# Side-chain replacements in a minibinder against a hemerythrin domain-containing protein

The target is a hemerythrin domain-containing protein from Bacillales.

Target sequence: MVALHTALKLKRAGKEESRLTIEEILADVKNFWVPEGQEHFREEEEILLPAFAEFAEIDRPEITEMLLEHVKIRSLIHSVLSDTEAPLPTMHELGKLLETHVRKEERVIFPMIEKALPEERLKKLEPYFH

Starting binder sequence: MVSREDIKELFKQLAKLSYEIVESVFSSGGGPDPSSFEKVEKIVKILYKKIFKKVRELREEQEEERERQ

The two are predicted to dock like this:
């Protein structure tokens, strides 16, 4: 929810439809990423995927794409928060990628993991599926 | 017994490498662009393949041990 809202703001940055300045949008990115987004990516990488890997093949296109998206999202966020001049193209790219990534997790990745894991493991991992 | 901890450790290494790759490659180039990310992608895919192979081997060993019992 917060990630998709942030993605929408990024996609609209600098356009007539945006009610927010570039600076306000970058502040929202920082507020999404620093206290919550970074930890969410780490939990997926260090808790969720290892559990999946115990019960299913990990070498799948969907997993490779998810992980590459993590790398690229981290790099784009680092770029826009590091006093980059003319950040609009990077903000637009970040917004599109973040939206695609979140929707892939919700529609493909999380269902795939849920299907592979025993019910007892799913109960323990429930907090990490959002 | 192949431990859950061995698989977890491989994924901790993967996460750490992801962060280090971002700092190492993009800081020298002043930020990500299509050319820089293409290089990162190639390196990262090689690392993913190596880690995924080890994970698969550990899982297959675990399955073989269960079948013997």
């Amino acid at each position: 929810m917060v990630a998709l809202h942030t993605a929408l703001k990024l996609k609209r940055a600098g356009k007539e439809e945006s009610r927010l300045t570039i600076e306000e949008i970058l502040a929202d990115v920082k507020n999404f990423w620093v206290p919550e987004g970074q930890e969410h990516f780490r939990e997926e990488e260090e808790i969720l995927l290892p559990a999946f890997a115990e019960f299913a093949e990990i070498d799948r296109p969907e997993i490779t794409e998810m992980l590459l998206e993590h790398v690229k999202i981290r790099s784009l966020i680092h770029s826009v928060l590091s006093d980059t001049e003319a950040p609009l193209p990077t903000m637009h790219e970040l917004g599109k990628l973040l939206e695609t990534h979140v929707r892939k997790e919700e529609r493909v990745i999380f269902p795939m993991i849920e299907k592979a894991l025993p019910e007892e493991r799913l109960k323990k991992l429930e907090p990490y599926f959002h | 017994m192949v431990s859950r901890e061995d698989i977890k450790e491989l994924f901790k290494q993967l996460a750490k490498l992801s962060y280090e790759i971002v700092e190492s490659v993009f800081s020298s180039g002043g930020g990500p662009d299509p050319s820089s990310f293409e290089k990162v992608e190639k390196i990262v895919k090689i690392l993913y393949k190596k880690i995924f192979k080890k994970v698969r081997e550990l899982r297959e060993e675990q399955e073989e041990e269960r079948e013997r019992q």

All structures and binding effects described here are computational predictions, and none rests on experiment.

## 1. Design V22I/F52M

Within the binder, the V22I/F52M change greatly decreases predicted affinity. At the start, V22 in the first helix rests against target S75, and F52 in the second covers target I58, D59 and L67. The variant cannot be placed reliably on the target. Flexible methionine may be a poor substitute for a flat ring on this largely nonpolar patch, but the two effects cannot be separated. The starting sequence remains the working design.

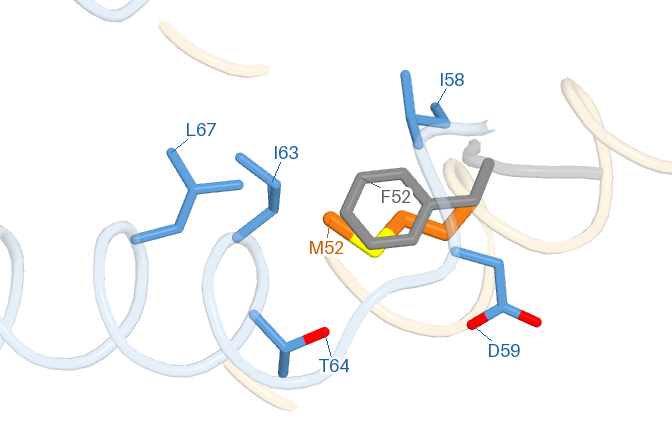
Binder replacement F52M near target I58, D59 and L67, with the old side chain in gray, the new in orange and target residues in blue. Dashes in these pictures mark polar contacts in a single prediction; the text goes by what most predictions agree on, which may be fewer bonds.

## 2. Design S18A/E20S/V22L/R56E

The computed result for S18A/E20S/V22L/R56E is much weaker binding, again without a dependable model of the complex. Binder S18 only grazes target V71, E20 has no lasting partner, and V22 meets target S75. Binder R56 forms salt bridges with target E57 and D59, so reversing its charge plausibly turns attraction into repulsion. None of the replacements is kept.

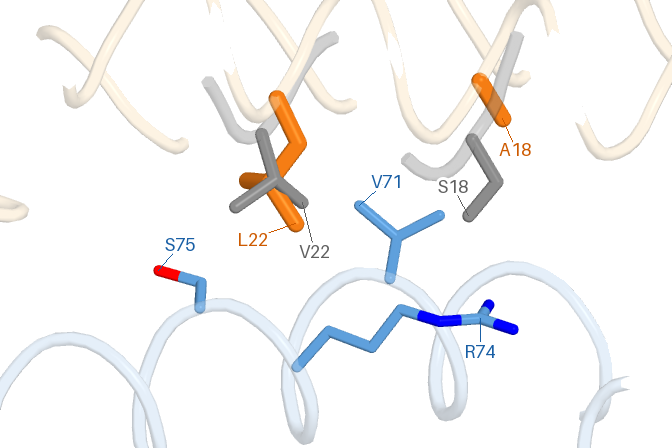
Binder replacements V22L and S18A near target V71, R74 and S75.

## 3. Design R4K/K8L/P32L/Y48L

With R4K/K8L/P32L/Y48L, the binder is predicted to bind far less readily. K4 lacks the salt bridge that R4 makes with target E54, yet stays near the like charge of target R121. L48 gives up tyrosine's hydrogen bond to the backbone of target L67 and trades target L68 for T64. L8 reaches target E46, while L32 moves from target S75 and L76 to S79. Several losses could contribute, and the working design stands.

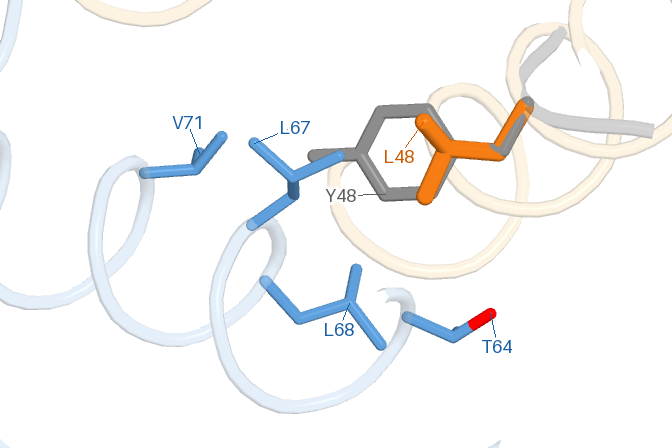
Binder replacement Y48L near target T64, L67, L68 and V71.

## 4. Design Y48F/R59H

The Y48F/R59H variant is predicted to bind about as well as the working design and is not adopted. Without the hydroxyl, F48 loses the bond to target L67 but lies against target L67, L68 and V71, suggesting that nonpolar contact can suffice here. H59, in the second helix, gives up a salt bridge with target E57 and hydrogen-bonds to the target backbone at A53 instead of A56.

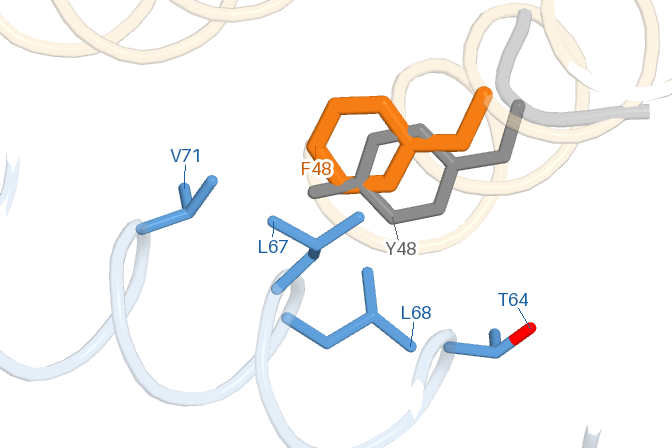
Binder replacement Y48F near target L67, L68 and V71.

## 5. Design K45E/Y48I

K45E/Y48I is expected to make the binder more potent, and this variant becomes the working design. Both positions lie in the second helix and keep their nonpolar partners: target L68 for E45, and target L67 and L68 for I48. The tyrosine hydrogen bond disappears, while binder V44 gains target V71 and binder F37 gains target S75. A compact, branched side chain may let the helix settle more comfortably, although the charge reversal could also be responsible.

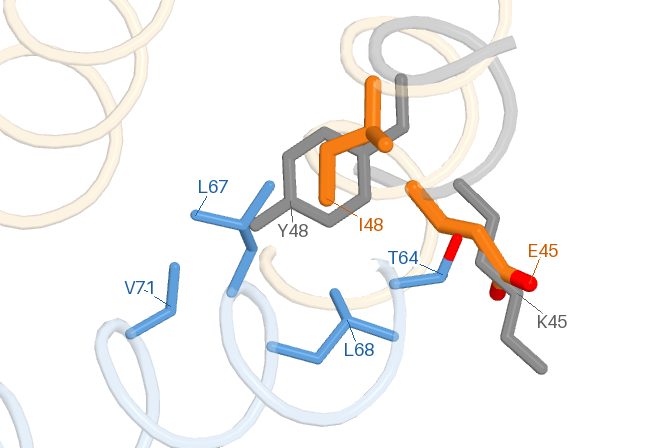
Binder replacements Y48I and K45E near target T64, L67, L68 and V71.

## 6. Design R4Y/V22A/F37Q/K49E

As for R4Y/V22A/F37Q/K49E, the modelled binder holds the target much as the working design does. Y4 exchanges the salt bridge with target E54 for contact with target P50, A51 and R121 and a hydrogen bond to the backbone of target I47. Q37 hydrogen-bonds to target S75, where phenylalanine simply rested. A22 falls out of contact, and E49 loses lysine's salt bridge with target D59. Gains and losses may cancel, and nothing is carried forward.

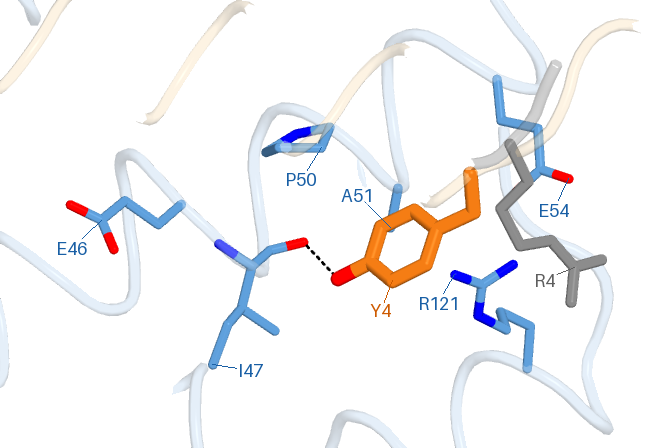
Binder replacement R4Y near target I47, P50, A51, E54 and R121.

## 7. Design F26Y/P32L

The F26Y/P32L change in the binder's loop leaves predicted affinity essentially unaltered. Y26 keeps phenylalanine's contacts with target S75 and H78 and adds a hydrogen bond to the S75 backbone. L32 extends proline's contact with target S79 to S75 and L76. Extra contacts thus need not bring an advantage, perhaps because these cost loop rigidity or displace bound water. The working design is unchanged.

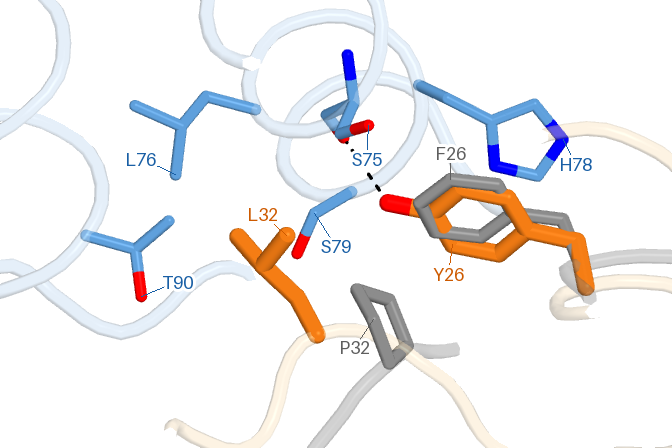
Binder replacements F26Y and P32L near target S75, L76, H78 and S79.

## 8. Design R4K/I7L/K54M/R59K

Computed binding for R4K/I7L/K54M/R59K is about the same, and the variant is set aside. K4 again lacks the salt bridge with target E54, so that loss alone is unlikely to explain design 3. L7 keeps target E54 but loses P50, which binder K8 now touches. Binder position 54 stays clear of the target, and K59 bonds to the target backbone at A53 as well as A56.

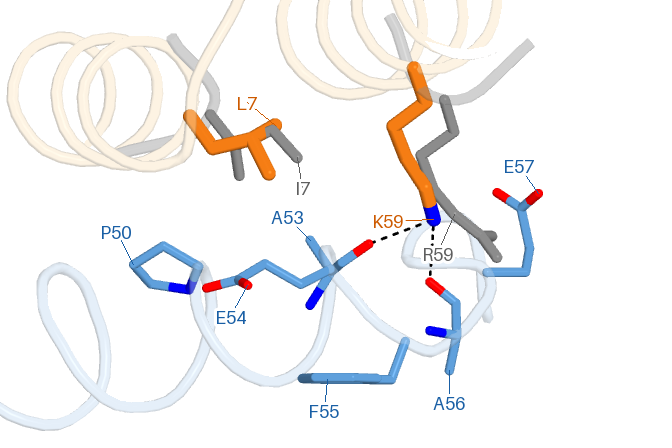
Binder replacements R59K and I7L near target P50, A53, E54 and A56.

## 9. Design F11V/F52V/V55I/R59F

Carrying F11V/F52V/V55I/R59F, the binder is predicted to bind far less readily, and its placement becomes uncertain. In the working design, F11 covers target L49, P50, A53 and I58, while F52 covers target I58, D59, I63 and L67. Valines would probably leave much of this surface unfilled. I55 adds bulk beside target I58, and F59 cannot donate arginine's hydrogen bond to target A56. The replacements are discarded, with the missing rings the likeliest cause.

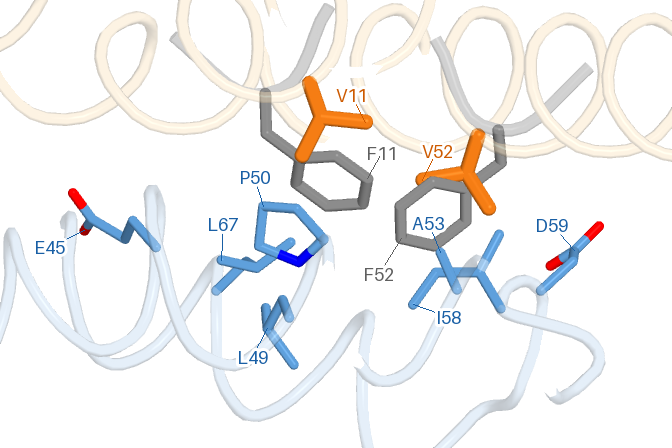
Binder replacements F11V and F52V, laid onto the earlier design's pose, near target L49, P50, A53, I58 and L67.

## 10. Design K8M/F26W/E45I/R59Y

The K8M/F26W/E45I/R59Y variant is a much weaker predicted binder than the working design, which is retained. No trustworthy arrangement emerges to show why. Beforehand, K8 brushes target P50, F26 meets target S75 and H78, E45 touches target L68, and R59 bonds to the backbone of target A56. Larger rings at binder positions 26 and 59 may not fit, and removing several surface charges may also matter.

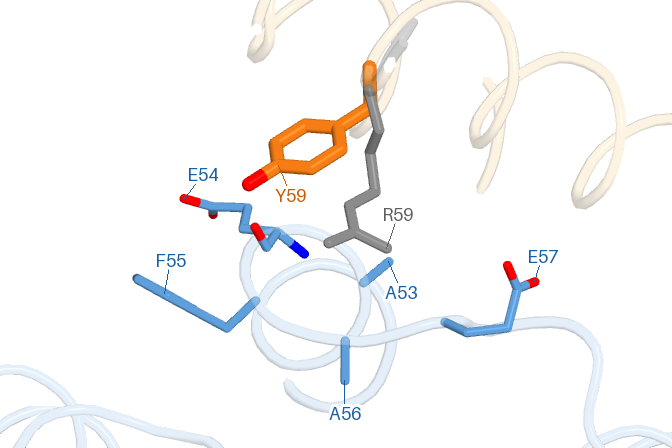
Binder replacement R59Y, laid onto the earlier design's pose, near target A53, E54, A56 and E57.

## 11. Design A15Q/V22L/F37M/R59N

A15Q/V22L/F37M/R59N is expected to render the binder more potent, and the whole set enters the working design. Where V22 only skims the target, the longer L22 lies against target V71, R74 and S75. Q15 keeps target E45 but loses E46, M37 preserves contact with target S75, and N59 bonds to the target backbone at A53 rather than A56. The backbone of binder G30 also gains a hydrogen bond to target H78.

Better filling by leucine is an attractive explanation, but no replacement is isolated. V22L also appears in design 2, so its value may depend on the accompanying changes.

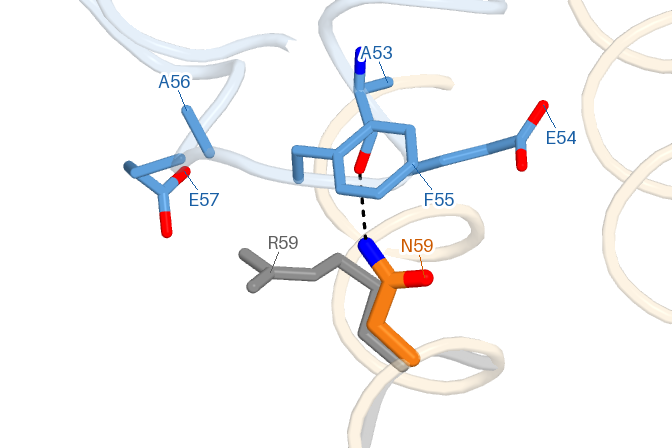
Binder replacement R59N near target A53, E54, A56 and E57.

## 12. Design L10M/Q15D

As for L10M/Q15D, the modelled binder holds the target far more loosely and is not kept. Position 10 makes no persistent contact in either form. D15 leaves the neighborhood of acidic target E45 and forms salt bridges with target R42 and R74. The binder shifts, with R4 and I7 losing contact with target E54 and F11 losing target A53. The new charge pairs appear to come at the expense of the first helix's fit.

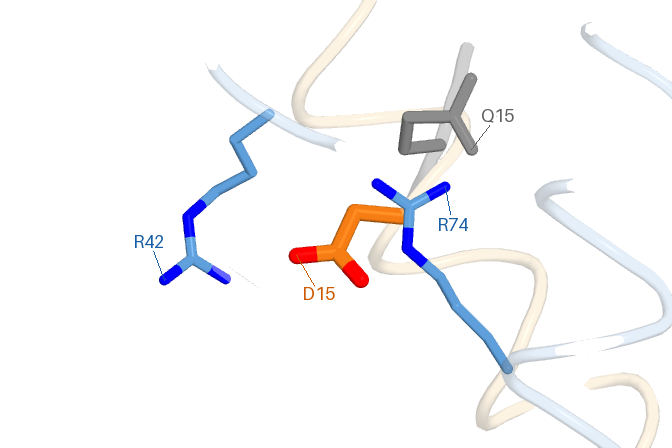
Binder replacement Q15D near target R42 and R74, with the old binder laid onto the new pose.

## 13. Design S27R/M37L

The S27R/M37L change decreases the binder's predicted affinity. S27 in the loop lightly touches target H78, whereas R27 finds no stable partner. L37, in the second helix, meets target K72 instead of S75. Binder G30 loses its hydrogen bond to target H78, and binder Y19 loses target R74. New contacts from binder F26 and V44 apparently do not compensate, and the working design stands.

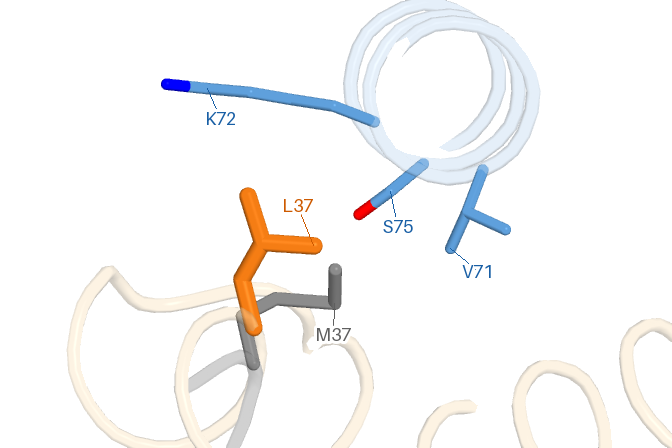
Binder replacement M37L near target V71, K72 and S75.

## 14. Design R4E/F26Y/M37L/I48L

Computed binding for R4E/F26Y/M37L/I48L is much weaker, so none is adopted. E4 cannot pair with the similarly charged target E54 and only skims target E46. Y26 moves from target H78 to L76, L37 disengages, and the bond from binder G30 to target H78 is lost. L48 touches the same target residues as isoleucine, T64, L67 and L68, so the contacts point more toward the two ends of the interface.

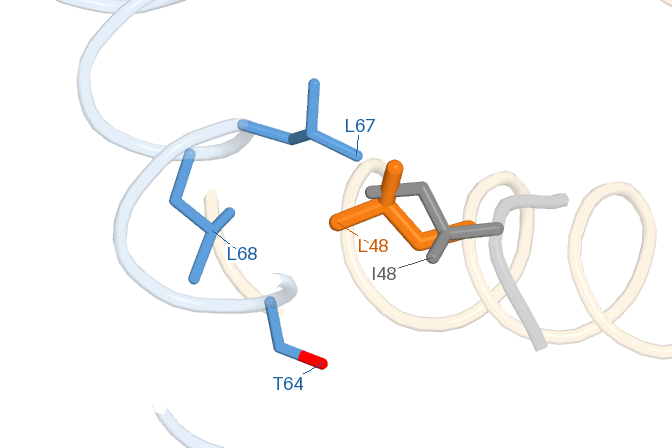
Binder replacement I48L near target T64, L67 and L68.

## 15. Design P32L/M37L

With P32L/M37L, the binder is predicted to bind less readily, and the working design is retained. L32 rests on target S79, which proline barely reaches. L37 again switches from target S75 to K72, and the bond between binder G30 and target H78 again disappears. This recurrence suggests that branched leucine supports the loop less well than methionine, although M37L is never tested alone.

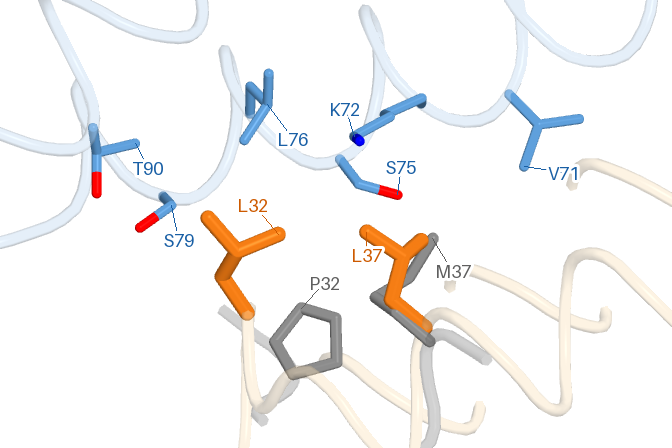
Binder replacements P32L and M37L near target K72, S75 and S79.

## 16. Design L22F/F26V

The L22F/F26V variant is a far weaker predicted binder than the working design and is discarded. F22 keeps target S75 and reaches H78 but abandons V71 and R74. The smaller V26 loses the ring's contact with target H78. Binder I7, F11 and Y19 also lose contacts, suggesting that moving bulk from the loop onto the first helix disturbs the seating of that whole helix.

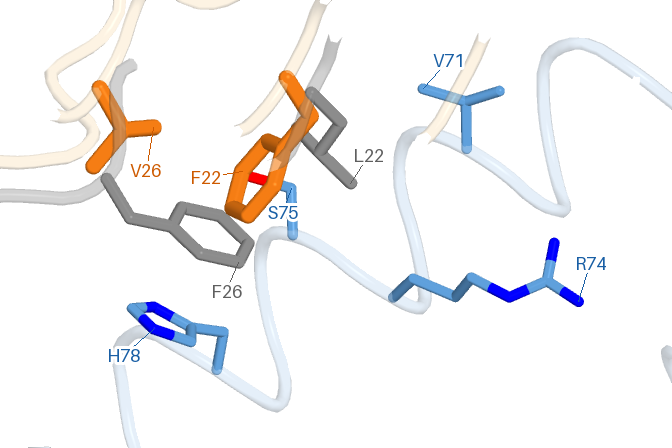
Binder replacements L22F and F26V near target V71, R74, S75 and H78.

## 17. Design R4H/L22Y

R4H/L22Y is expected to make the binder far less potent and is not adopted. H4 touches target P50 and A51, with a hydrogen bond to target E54 in place of the salt bridge. Y22 keeps target V71 and S75 but trades R74 for K72. Despite new hydrogen bonds from binder Q15 and E23, binder I7 again loses target E54 and F11 loses target A53. The resemblance to design 16 suggests that a ring is too bulky at position 22.

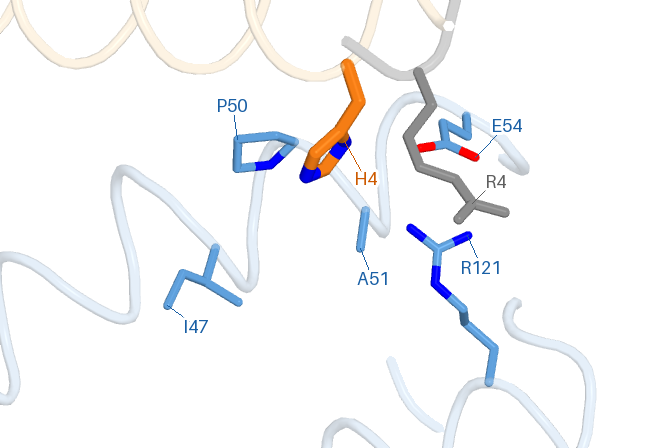
Binder replacement R4H near target P50, A51, E54 and R121.

## What the predictions favor

The best design overall is design 11, which carries A15Q/V22L/F37M/K45E/Y48I/R59N relative to the start. It has better predicted binding and a confidently modelled interface.

Final binder sequence: MVSREDIKELFKQLQKLSYEILESVFSSGGGPDPSSMEKVEKIVEILIKKIFKKVRELNEEQEEERERQ

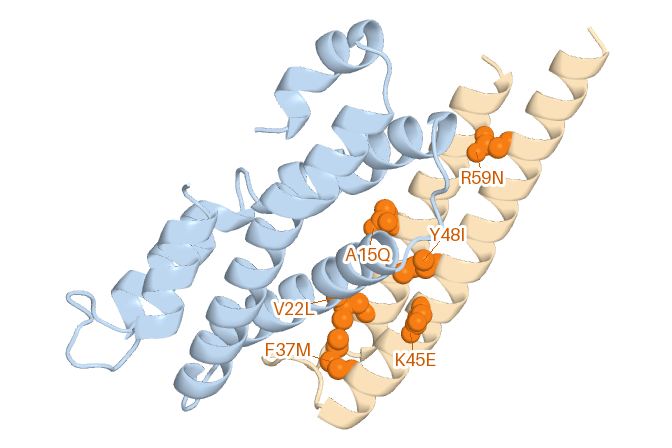
The final complex, with the target in pale blue, the binder in pale orange and side chains that differ from the start as orange spheres.

The predictions favor a nonpolar center, although each preference is inferred from grouped replacements. Binder F11 and F52 supply rings against the target surface formed by L49, P50, A53, I58, I63 and L67, supported by binder I7 and V55. Binder I48 fits target T64, L67 and L68 without needing a hydrogen bond. Toward the loop, the favored combination is leucine at binder position 22 against target V71, R74 and S75, a ring at 26 beside target H78, and methionine at 37, with binder G30 bonded to target H78.

Around this center, the models favor arginine at binder position 56 facing target E57 and D59, an uncharged residue at 15 beside target E45, and a polar hydrogen-bond donor at 59 for the target backbone. Binder position 4, near target E54, tolerates arginine, lysine or tyrosine in suitable combinations.

The changes to avoid are those accompanying weaker predicted binding: loss of the ring at binder positions 11, 26 or 52, rings at 22, phenylalanine or tyrosine at 59, leucine at 37, and acidic side chains at 4, 15 or 56. On this target, an added polar contact appears to be worth little if it unseats the first helix.